# Minibinder designs against a HEAT repeat domain-containing protein

The target was a HEAT repeat domain-containing protein from Gammaproteobacteria.

Target sequence: MLNNIINKLPDGRAENELAHYLRKLPEHESSALMEILLKHNSDVVRESSLRLIPRVIRDRSVLIKFLDMGLEKKNASGAKPWIKATVSGLGYKKLLQHIKKVAETNPDWILHAWYQLVPLVIKEAPEKIQYLQEIEKIIDAHLCNELKGSWLRTKEAVPI

Starting binder: MKKEEFEELFKSFGLGLYADVALSQHDYAVKKAQASEEEVEKYYDFQADLLRKAKKEGKTPEQAAKEFFDMLNNSDKSLEEQFQKWLKEQ

Modelled complex:
Amino acid sequence: MLNNIINKLPDGRAENELAHYLRKLPEHESSALMEILLKHNSDVVRESSLRLIPRVIRDRSVLIKFLDMGLEKKNASGAKPWIKATVSGLGYKKLLQHIKKVAETNPDWILHAWYQLVPLVIKEAPEKIQYLQEIEKIIDAHLCNELKGSWLRTKEAVPI
Amino acid sequence: MKKEEFEELFKSFGLGLYADVALSQHDYAVKKAQASEEEVEKYYDFQADLLRKAKKEGKTPEQAAKEFFDMLNNSDKSLEEQFQKWLKEQ
């Protein structure tokens, strides 16, 4: 049953059927299935699953887990879909508070996301720019020497 | 083994919730590789041995599921190497 729905993705009706199925499950089950779908070997299934996050996942701790999954990829061109998928339920305040925490322990994750994060905040939550300034300082303080050149270029490309 | 036998084995470990996702990942991989029926059946046998080993080691269904999907989500090259090693041991 679920296999047939997954095989029809990215069809919009199939996405709606999948969202409906997942919303009827207990939260821990829908979260576990979503995590597996977000790791599916098909790009199409993964992309559809990202679009479903705002429709299916309400639990803030699960949204933070999924944000970290995206940040951990350290994919500068791929960070935006993960941020957009999770910010709907988190809001920019909670999202940026978490990114600030991640920058202390894993500044390289945020370095790679910076190029797409900064324009999103400027466009969608300009009143939160002070968080970006704080995160920038944290990355400056915690980033390993090997990445400082890349970080300098990234800051120049997306000035706050 | 056949796809249906693998599905029933997967369910017998308490993994029924995840069975359809595992099958969809396999269907995608088989389609991309244009695998023969014999190759598909041997690959199911390989995965069945991994699941039986986890059960024999006393792993819970949740532990077995995590390891199974972590293995599937690793690089295709690592999984292929494990499969080829398993084939030589049969």

All structures and changes in binding described here were computed, and none was measured experimentally.

## Step 1: Binder positions 20 and 28

With phenylalanine in place of Asp20 and aspartate in place of Tyr28, predicted affinity fell. In the starting design, the initial reference, both sat on helix 2. Asp20 hydrogen-bonded to the backbone of the target's Leu2, and Tyr28 rested against its Asn41 and Ser42. The variant could not be placed reliably, but phenylalanine's side chain cannot make that bond, and aspartate offers little packing surface.

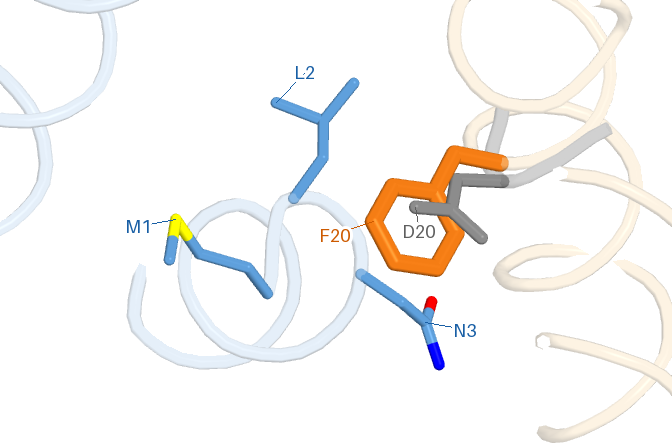
Phenylalanine in place of Asp20 near target Met1, Leu2 and Asn3, with old side chains gray, new ones orange and target residues blue in all close-ups. Here and below, any dashes link polar atoms that lie close in one sampled model; some don't hold up in repeat predictions, and the text doesn't count them.

## Step 2: Binder positions 17 and 24

Glycine in place of Leu17 and isoleucine in place of Ser24 were predicted to impair binding. Leu17 had leaned on the target's Glu29 and Leu33, while Ser24 met Ile6 and hydrogen-bonded to His40. No dependable pose emerged. Losing either the leucine's nonpolar surface or the serine's hydroxyl could have been responsible.

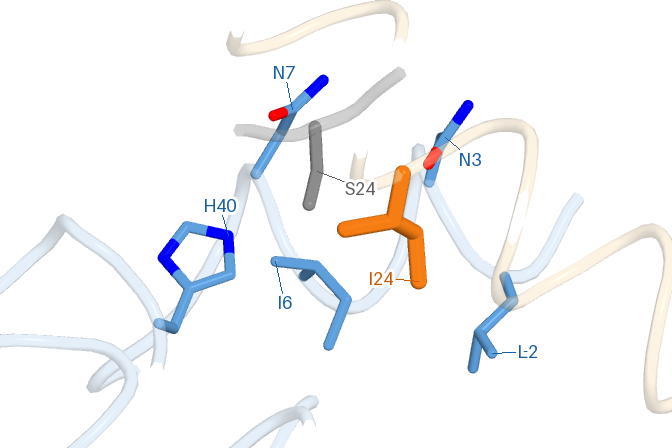
Isoleucine in place of Ser24, with target Asn3, Ile6 and His40 among the residues drawn.

## Step 3: Binder positions 25 and 69

The modelled interaction got weaker with tyrosine in place of Gln25 and leucine in place of Phe69. Gln25 had lain against the target's His40 and Asn41, and Phe69, on helix 4, against its Ile36. The new arrangement was uncertain, though leucine may have covered Ile36 less fully than the ring did.

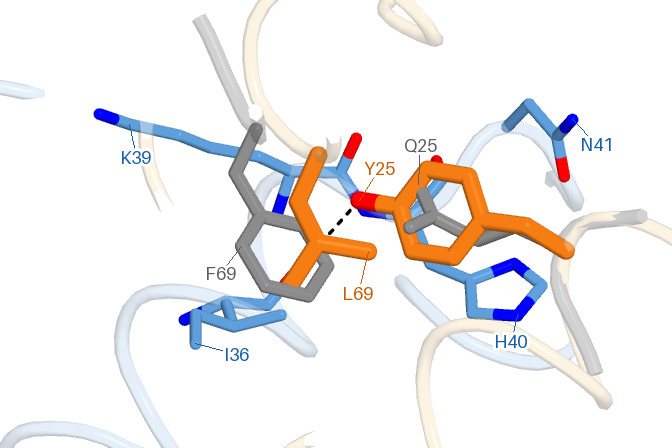
Tyrosine in place of Gln25 and leucine in place of Phe69, near target Ile36, Lys39, His40 and Asn41.

## Step 4: Binder positions 17 and 25

A variant with proline in place of Leu17 and glycine in place of Gln25 was predicted to bind worse. Its position on the target was unresolved. The swaps removed side chains that had met the target's Leu33 and His40, respectively, and both new residues tend to destabilize helices.

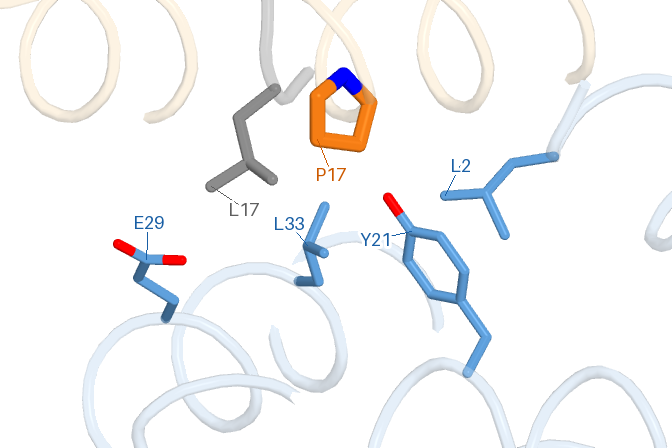
Proline in place of Leu17, with target Leu2, Tyr21, Glu29 and Leu33.

## Step 5: Binder positions 3 and 25

Glycine in place of Lys3 and proline in place of Gln25 lowered predicted affinity. Lys3, on helix 1, had only grazed the target's Asn3, whereas the backbone of Gln25 hydrogen-bonded to its Asn41. The model gave no trustworthy complex, but proline could have distorted helix 2 at that contact.

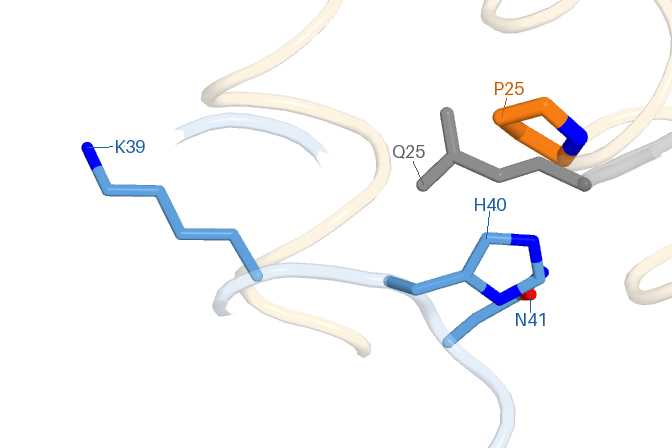
Proline in place of Gln25, overlaid on the earlier design's pose beside target Lys39, His40 and Asn41.

## Step 6: Binder positions 3 and 20

With leucine in place of Lys3 and asparagine in place of Asp20, the binder was predicted to bind more weakly, and its placement was again doubtful. Asparagine keeps aspartate's size but loses its charge, which may suit the backbone amide of the target's Leu2 less well. The other swap could also have contributed.

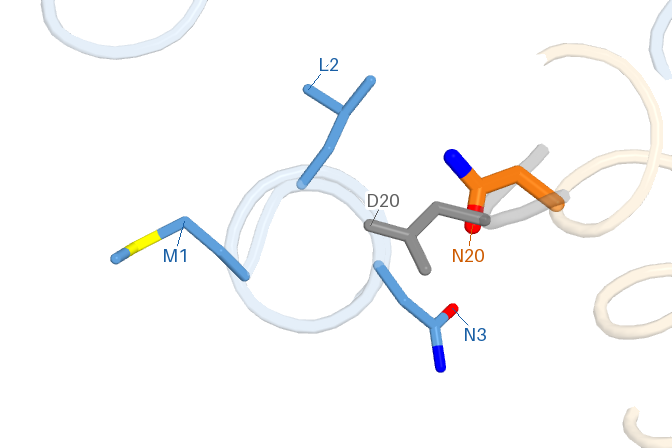
Asparagine in place of Asp20, overlaid on the earlier design's pose beside target Met1, Leu2 and Asn3.

## Step 7: Binder positions 27 and 58

Predicted affinity rose sharply with glutamate in place of Asp27 and alanine in place of Gly58. Asp27 had hydrogen-bonded to the target's Asn3, and Glu27 reached both Asn3 and Asn7. The binder's Asp20 also gained a bond to the backbone of Asn3. Loop position 58 made no lasting target contact before or after. The richer polar network was a plausible cause, although neither swap was tested alone. Both were carried into the new reference.

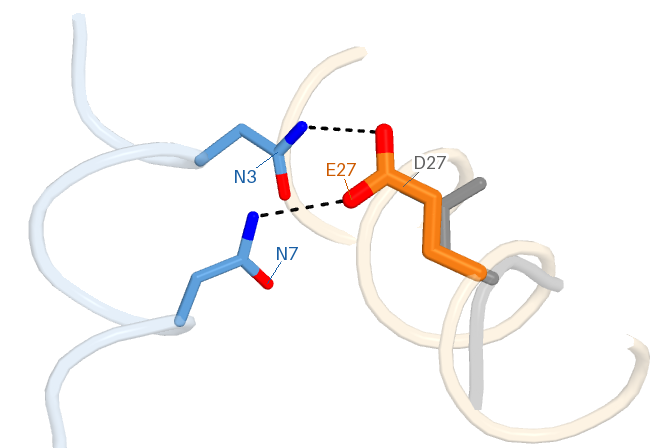
Glutamate in place of Asp27, with target Asn3 and Asn7.

## Step 8: Binder positions 19 and 73

Valine in place of Ala19 and alanine in place of Asn73 were predicted to improve binding. Position 19 stayed clear of the target. Asn73, on helix 4, had hydrogen-bonded to the backbone of the target's Lys39, whereas alanine merely brushed Lys39 and Asn41. The binder's Gln25 now bonded through its side chain to the backbone of Asn41, replacing a bond from its own backbone. These contacts did not clearly explain the gain. The variant became the reference.

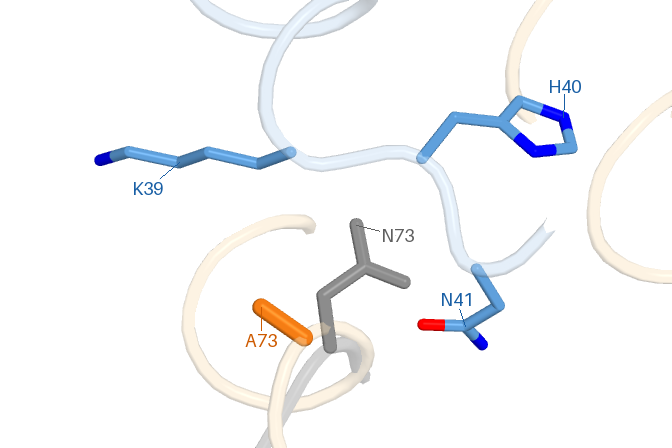
Alanine in place of Asn73, near target Lys39, His40 and Asn41.

## Step 9: Binder positions 25 and 75

Phenylalanine in place of Gln25 and histidine in place of Ser75 left predicted affinity about the same. The ring gave up the bond to the target's Asn41 but lay against Ile36 and His40, so packing may have offset lost polar contacts, including binder Asp20's bond to target Asn3. Loop position 75 remained off the interface. Neither swap was kept.

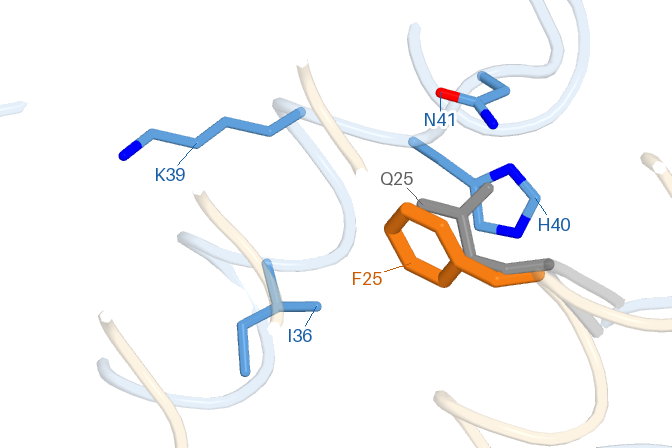
Phenylalanine in place of Gln25, with target Ile36, Lys39, His40 and Asn41.

## Step 10: Binder positions 21 and 27

The modelled interaction got much weaker with serine in place of Val21 and aspartate in place of Glu27. Val21 had nestled against the target's Ile36 and Leu37, and Glu27 had bonded to its Asn7. No reliable pose was found. A hydroxyl probably suited that nonpolar patch poorly, but the return to aspartate may have shared the blame.

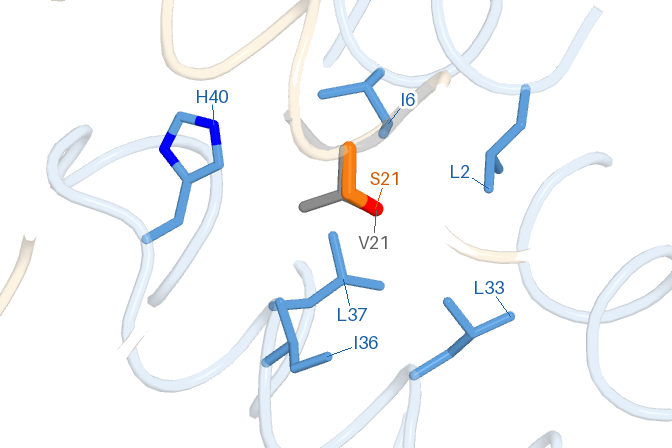
Serine in place of Val21, overlaid on the earlier design's pose near target Leu33, Ile36, Leu37 and His40.

## Step 11: Binder positions 24 and 65

With alanine in place of Ser24 and valine in place of Ala65, the design was predicted to bind far worse. Ala24 touched the target's Asn3 and Ile6 but could not hydrogen-bond to His40. On helix 4, Val65 lost alanine's faint contact with target Ile36. Binder Asp20 also lost its bond to Asn3, and neighboring contacts shifted. The missing hydroxyl or the bulkier valine could have unsettled the fit.

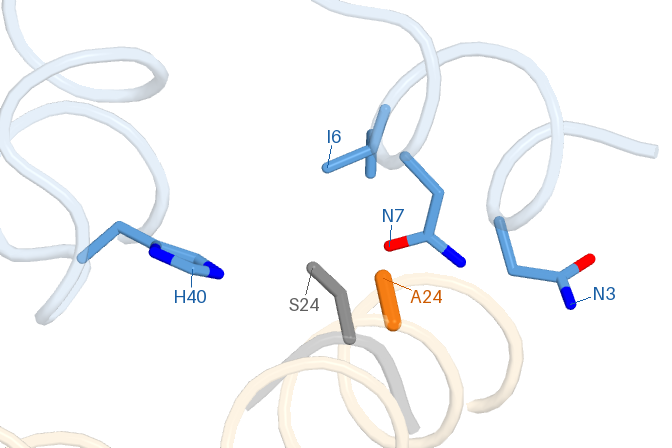
Alanine in place of Ser24, with target Asn3, Ile6, Asn7 and His40.

## Step 12: Binder positions 25 and 66

Serine in place of Gln25 and tryptophan in place of Lys66 were predicted to impair binding. Ser25 hydrogen-bonded to the target's His40 and Asn41, though without glutamine's packing against His40. On helix 4, Trp66 replaced a positive charge near target Lys39, lay against that residue and bonded to Glu35. Binder Asp20 lost its bond to target Asn3, but overall the contacts looked favorable and left the decline unexplained.

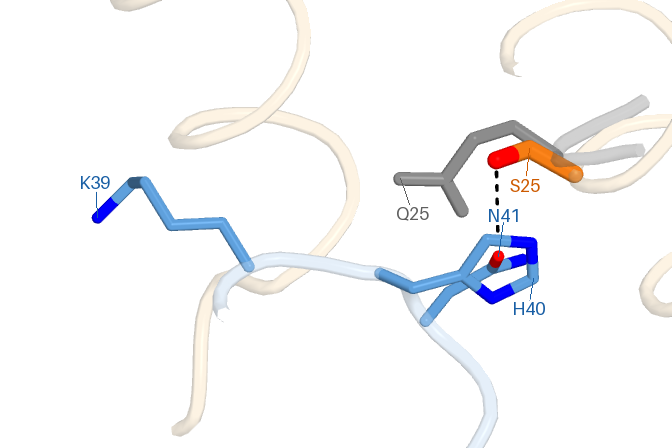
Serine in place of Gln25, near target Lys39, His40 and Asn41.

## Step 13: Binder positions 18 and 20

Predicted affinity fell with valine in place of Tyr18 and isoleucine in place of Asp20. Tyr18 had spanned the target's Ala32, Leu33 and Ile36, and the smaller valine missed Ala32. Ile20 added contact with target Ile6 but forfeited the backbone bonds to Leu2 and Asn3. Either loss could have mattered.

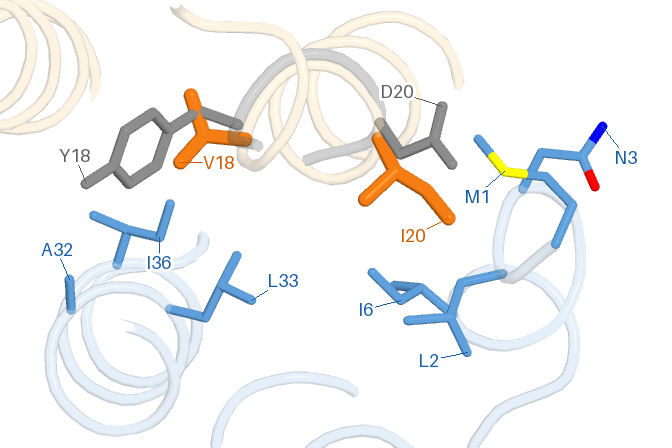
Isoleucine in place of Asp20 and valine in place of Tyr18, with target Leu2, Asn3, Ile6, Ala32, Leu33 and Ile36.

## Step 14: Binder positions 3 and 47

With arginine in place of Lys3 and methionine in place of Gln47, the binder was predicted to bind more tightly. Arg3 skimmed the target's Asn3, which lysine had not consistently reached in the reference. Position 47, on helix 3, stayed away from the target. So small a contact change hardly accounted for the result. Both swaps passed into the new reference.

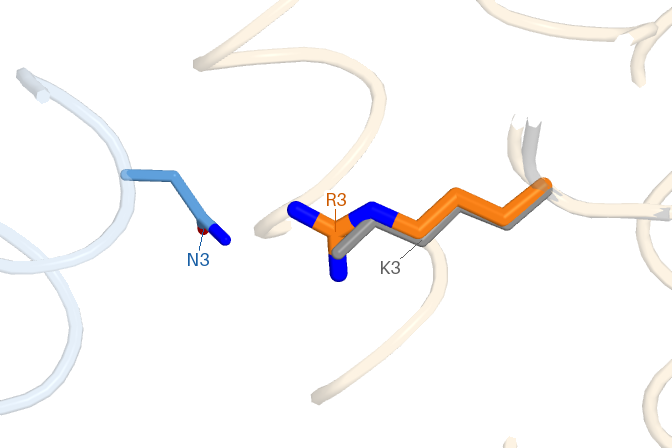
Arginine in place of Lys3, beside target Asn3.

## Step 15: Binder positions 25 and 27

Glutamate in place of Gln25 and aspartate in place of Glu27 made little difference to predicted binding. Glu25 preserved the hydrogen bonds to the target's Asn41. Asp27 reached both Asn3 and Asn7 here, so glutamate's length was not always needed, although binder Asp20 lost its bond to Asn3. The reference stood.

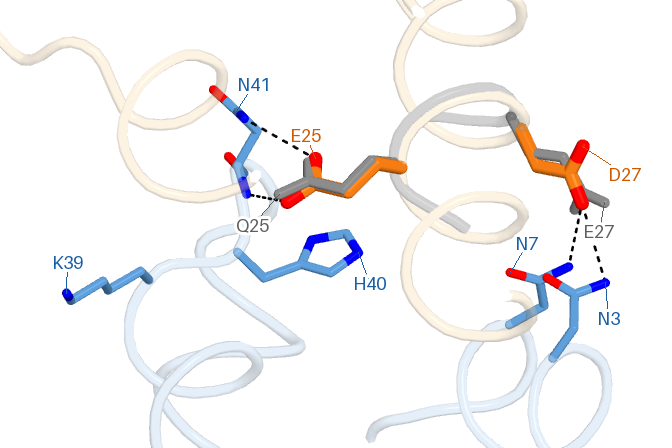
Glutamate in place of Gln25 and aspartate in place of Glu27, with target Asn3, Asn7, His40 and Asn41.

## Step 16: Binder positions 62 and 66

The modelled interaction held steady with glutamine in place of Glu62 and serine in place of Lys66. Position 62, on helix 4, had no persistent target contact in either form. Ser66 lightly met the target's Glu35 and Lys39, removing the like-charge pairing with Lys39. That repulsion therefore seemed to cost little, and the swaps were not retained.

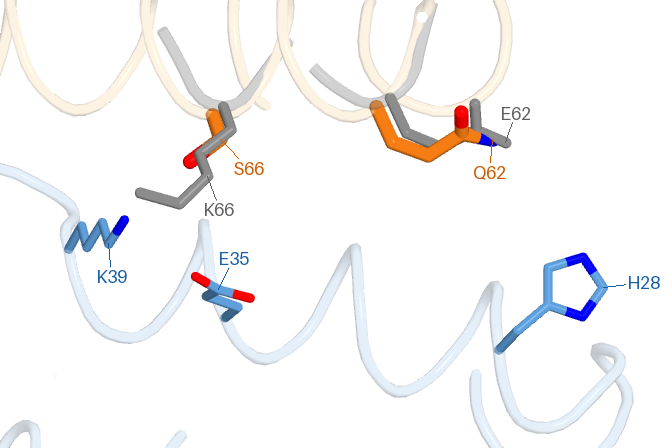
Serine in place of Lys66 and glutamine in place of Glu62, with target His28, Glu35 and Lys39.

## Step 17: Binder positions 23 and 27

Glutamate in place of Leu23 and aspartate in place of Glu27 caused a large fall in predicted affinity. Position 23 only grazed the target's Asn3 in both forms, but Asp27 made neither of the bonds to Asn3 and Asn7. Binder Asp20 lost its bond to target Asn3, and Gln25 its bond to the Asn41 side chain. Since Asp27 was tolerated in step 15, an extra negative charge between Asp20 and Asp27 may have disrupted the network.

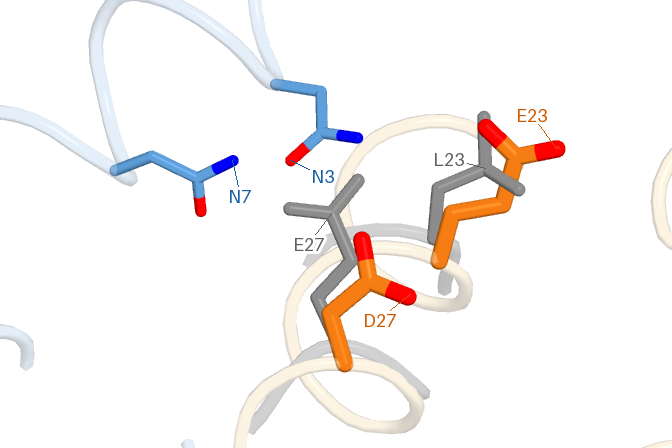
Aspartate in place of Glu27 and glutamate in place of Leu23, near target Asn3 and Asn7.

## The best design and what the predictions favored

The best design came from step 14 and carried Arg3, Val19, Glu27, Met47, Ala58 and Ala73. It was predicted to bind far better than the start, with a confidently modelled interface.

Final binder: MKREEFEELFKSFGLGLYVDVALSQHEYAVKKAQASEEEVEKYYDFMADLLRKAKKEAKTPEQAAKEFFDMLANSDKSLEEQFQKWLKEQ

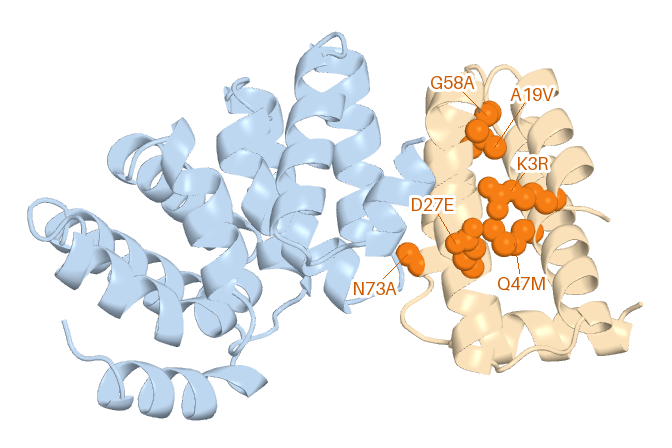
The final complex, with the target pale blue, the binder pale orange and side chains that differ from the start as orange spheres.

Helix 2 carried most of the interface. Because swaps came in pairs, each single-position preference remained an inference. The predictions favored hydrophobic side chains over the target's Leu33, Ile36 and Leu37, supplied by binder Leu17, Tyr18 and Val21, with Phe69 joining from helix 4.

Around that patch they favored polar partners: binder Asp20 for the backbone of target Leu2 and Asn3, the small hydroxyl of Ser24 for His40, and an acid at position 27, most dependably glutamate, for Asn3 and Asn7. Binder Gln25 and Tyr28 covered the target's loop from His40 to Ser42, and Asp70 formed a salt bridge with its Lys39. Position 25 also accommodated glutamate or phenylalanine.

The predictions argued against glycine or proline in helix 2, smaller or more polar residues over the hydrophobic patch, replacing Asp20 or Ser24, and crowding another acid into position 23 alongside aspartates at 20 and 27.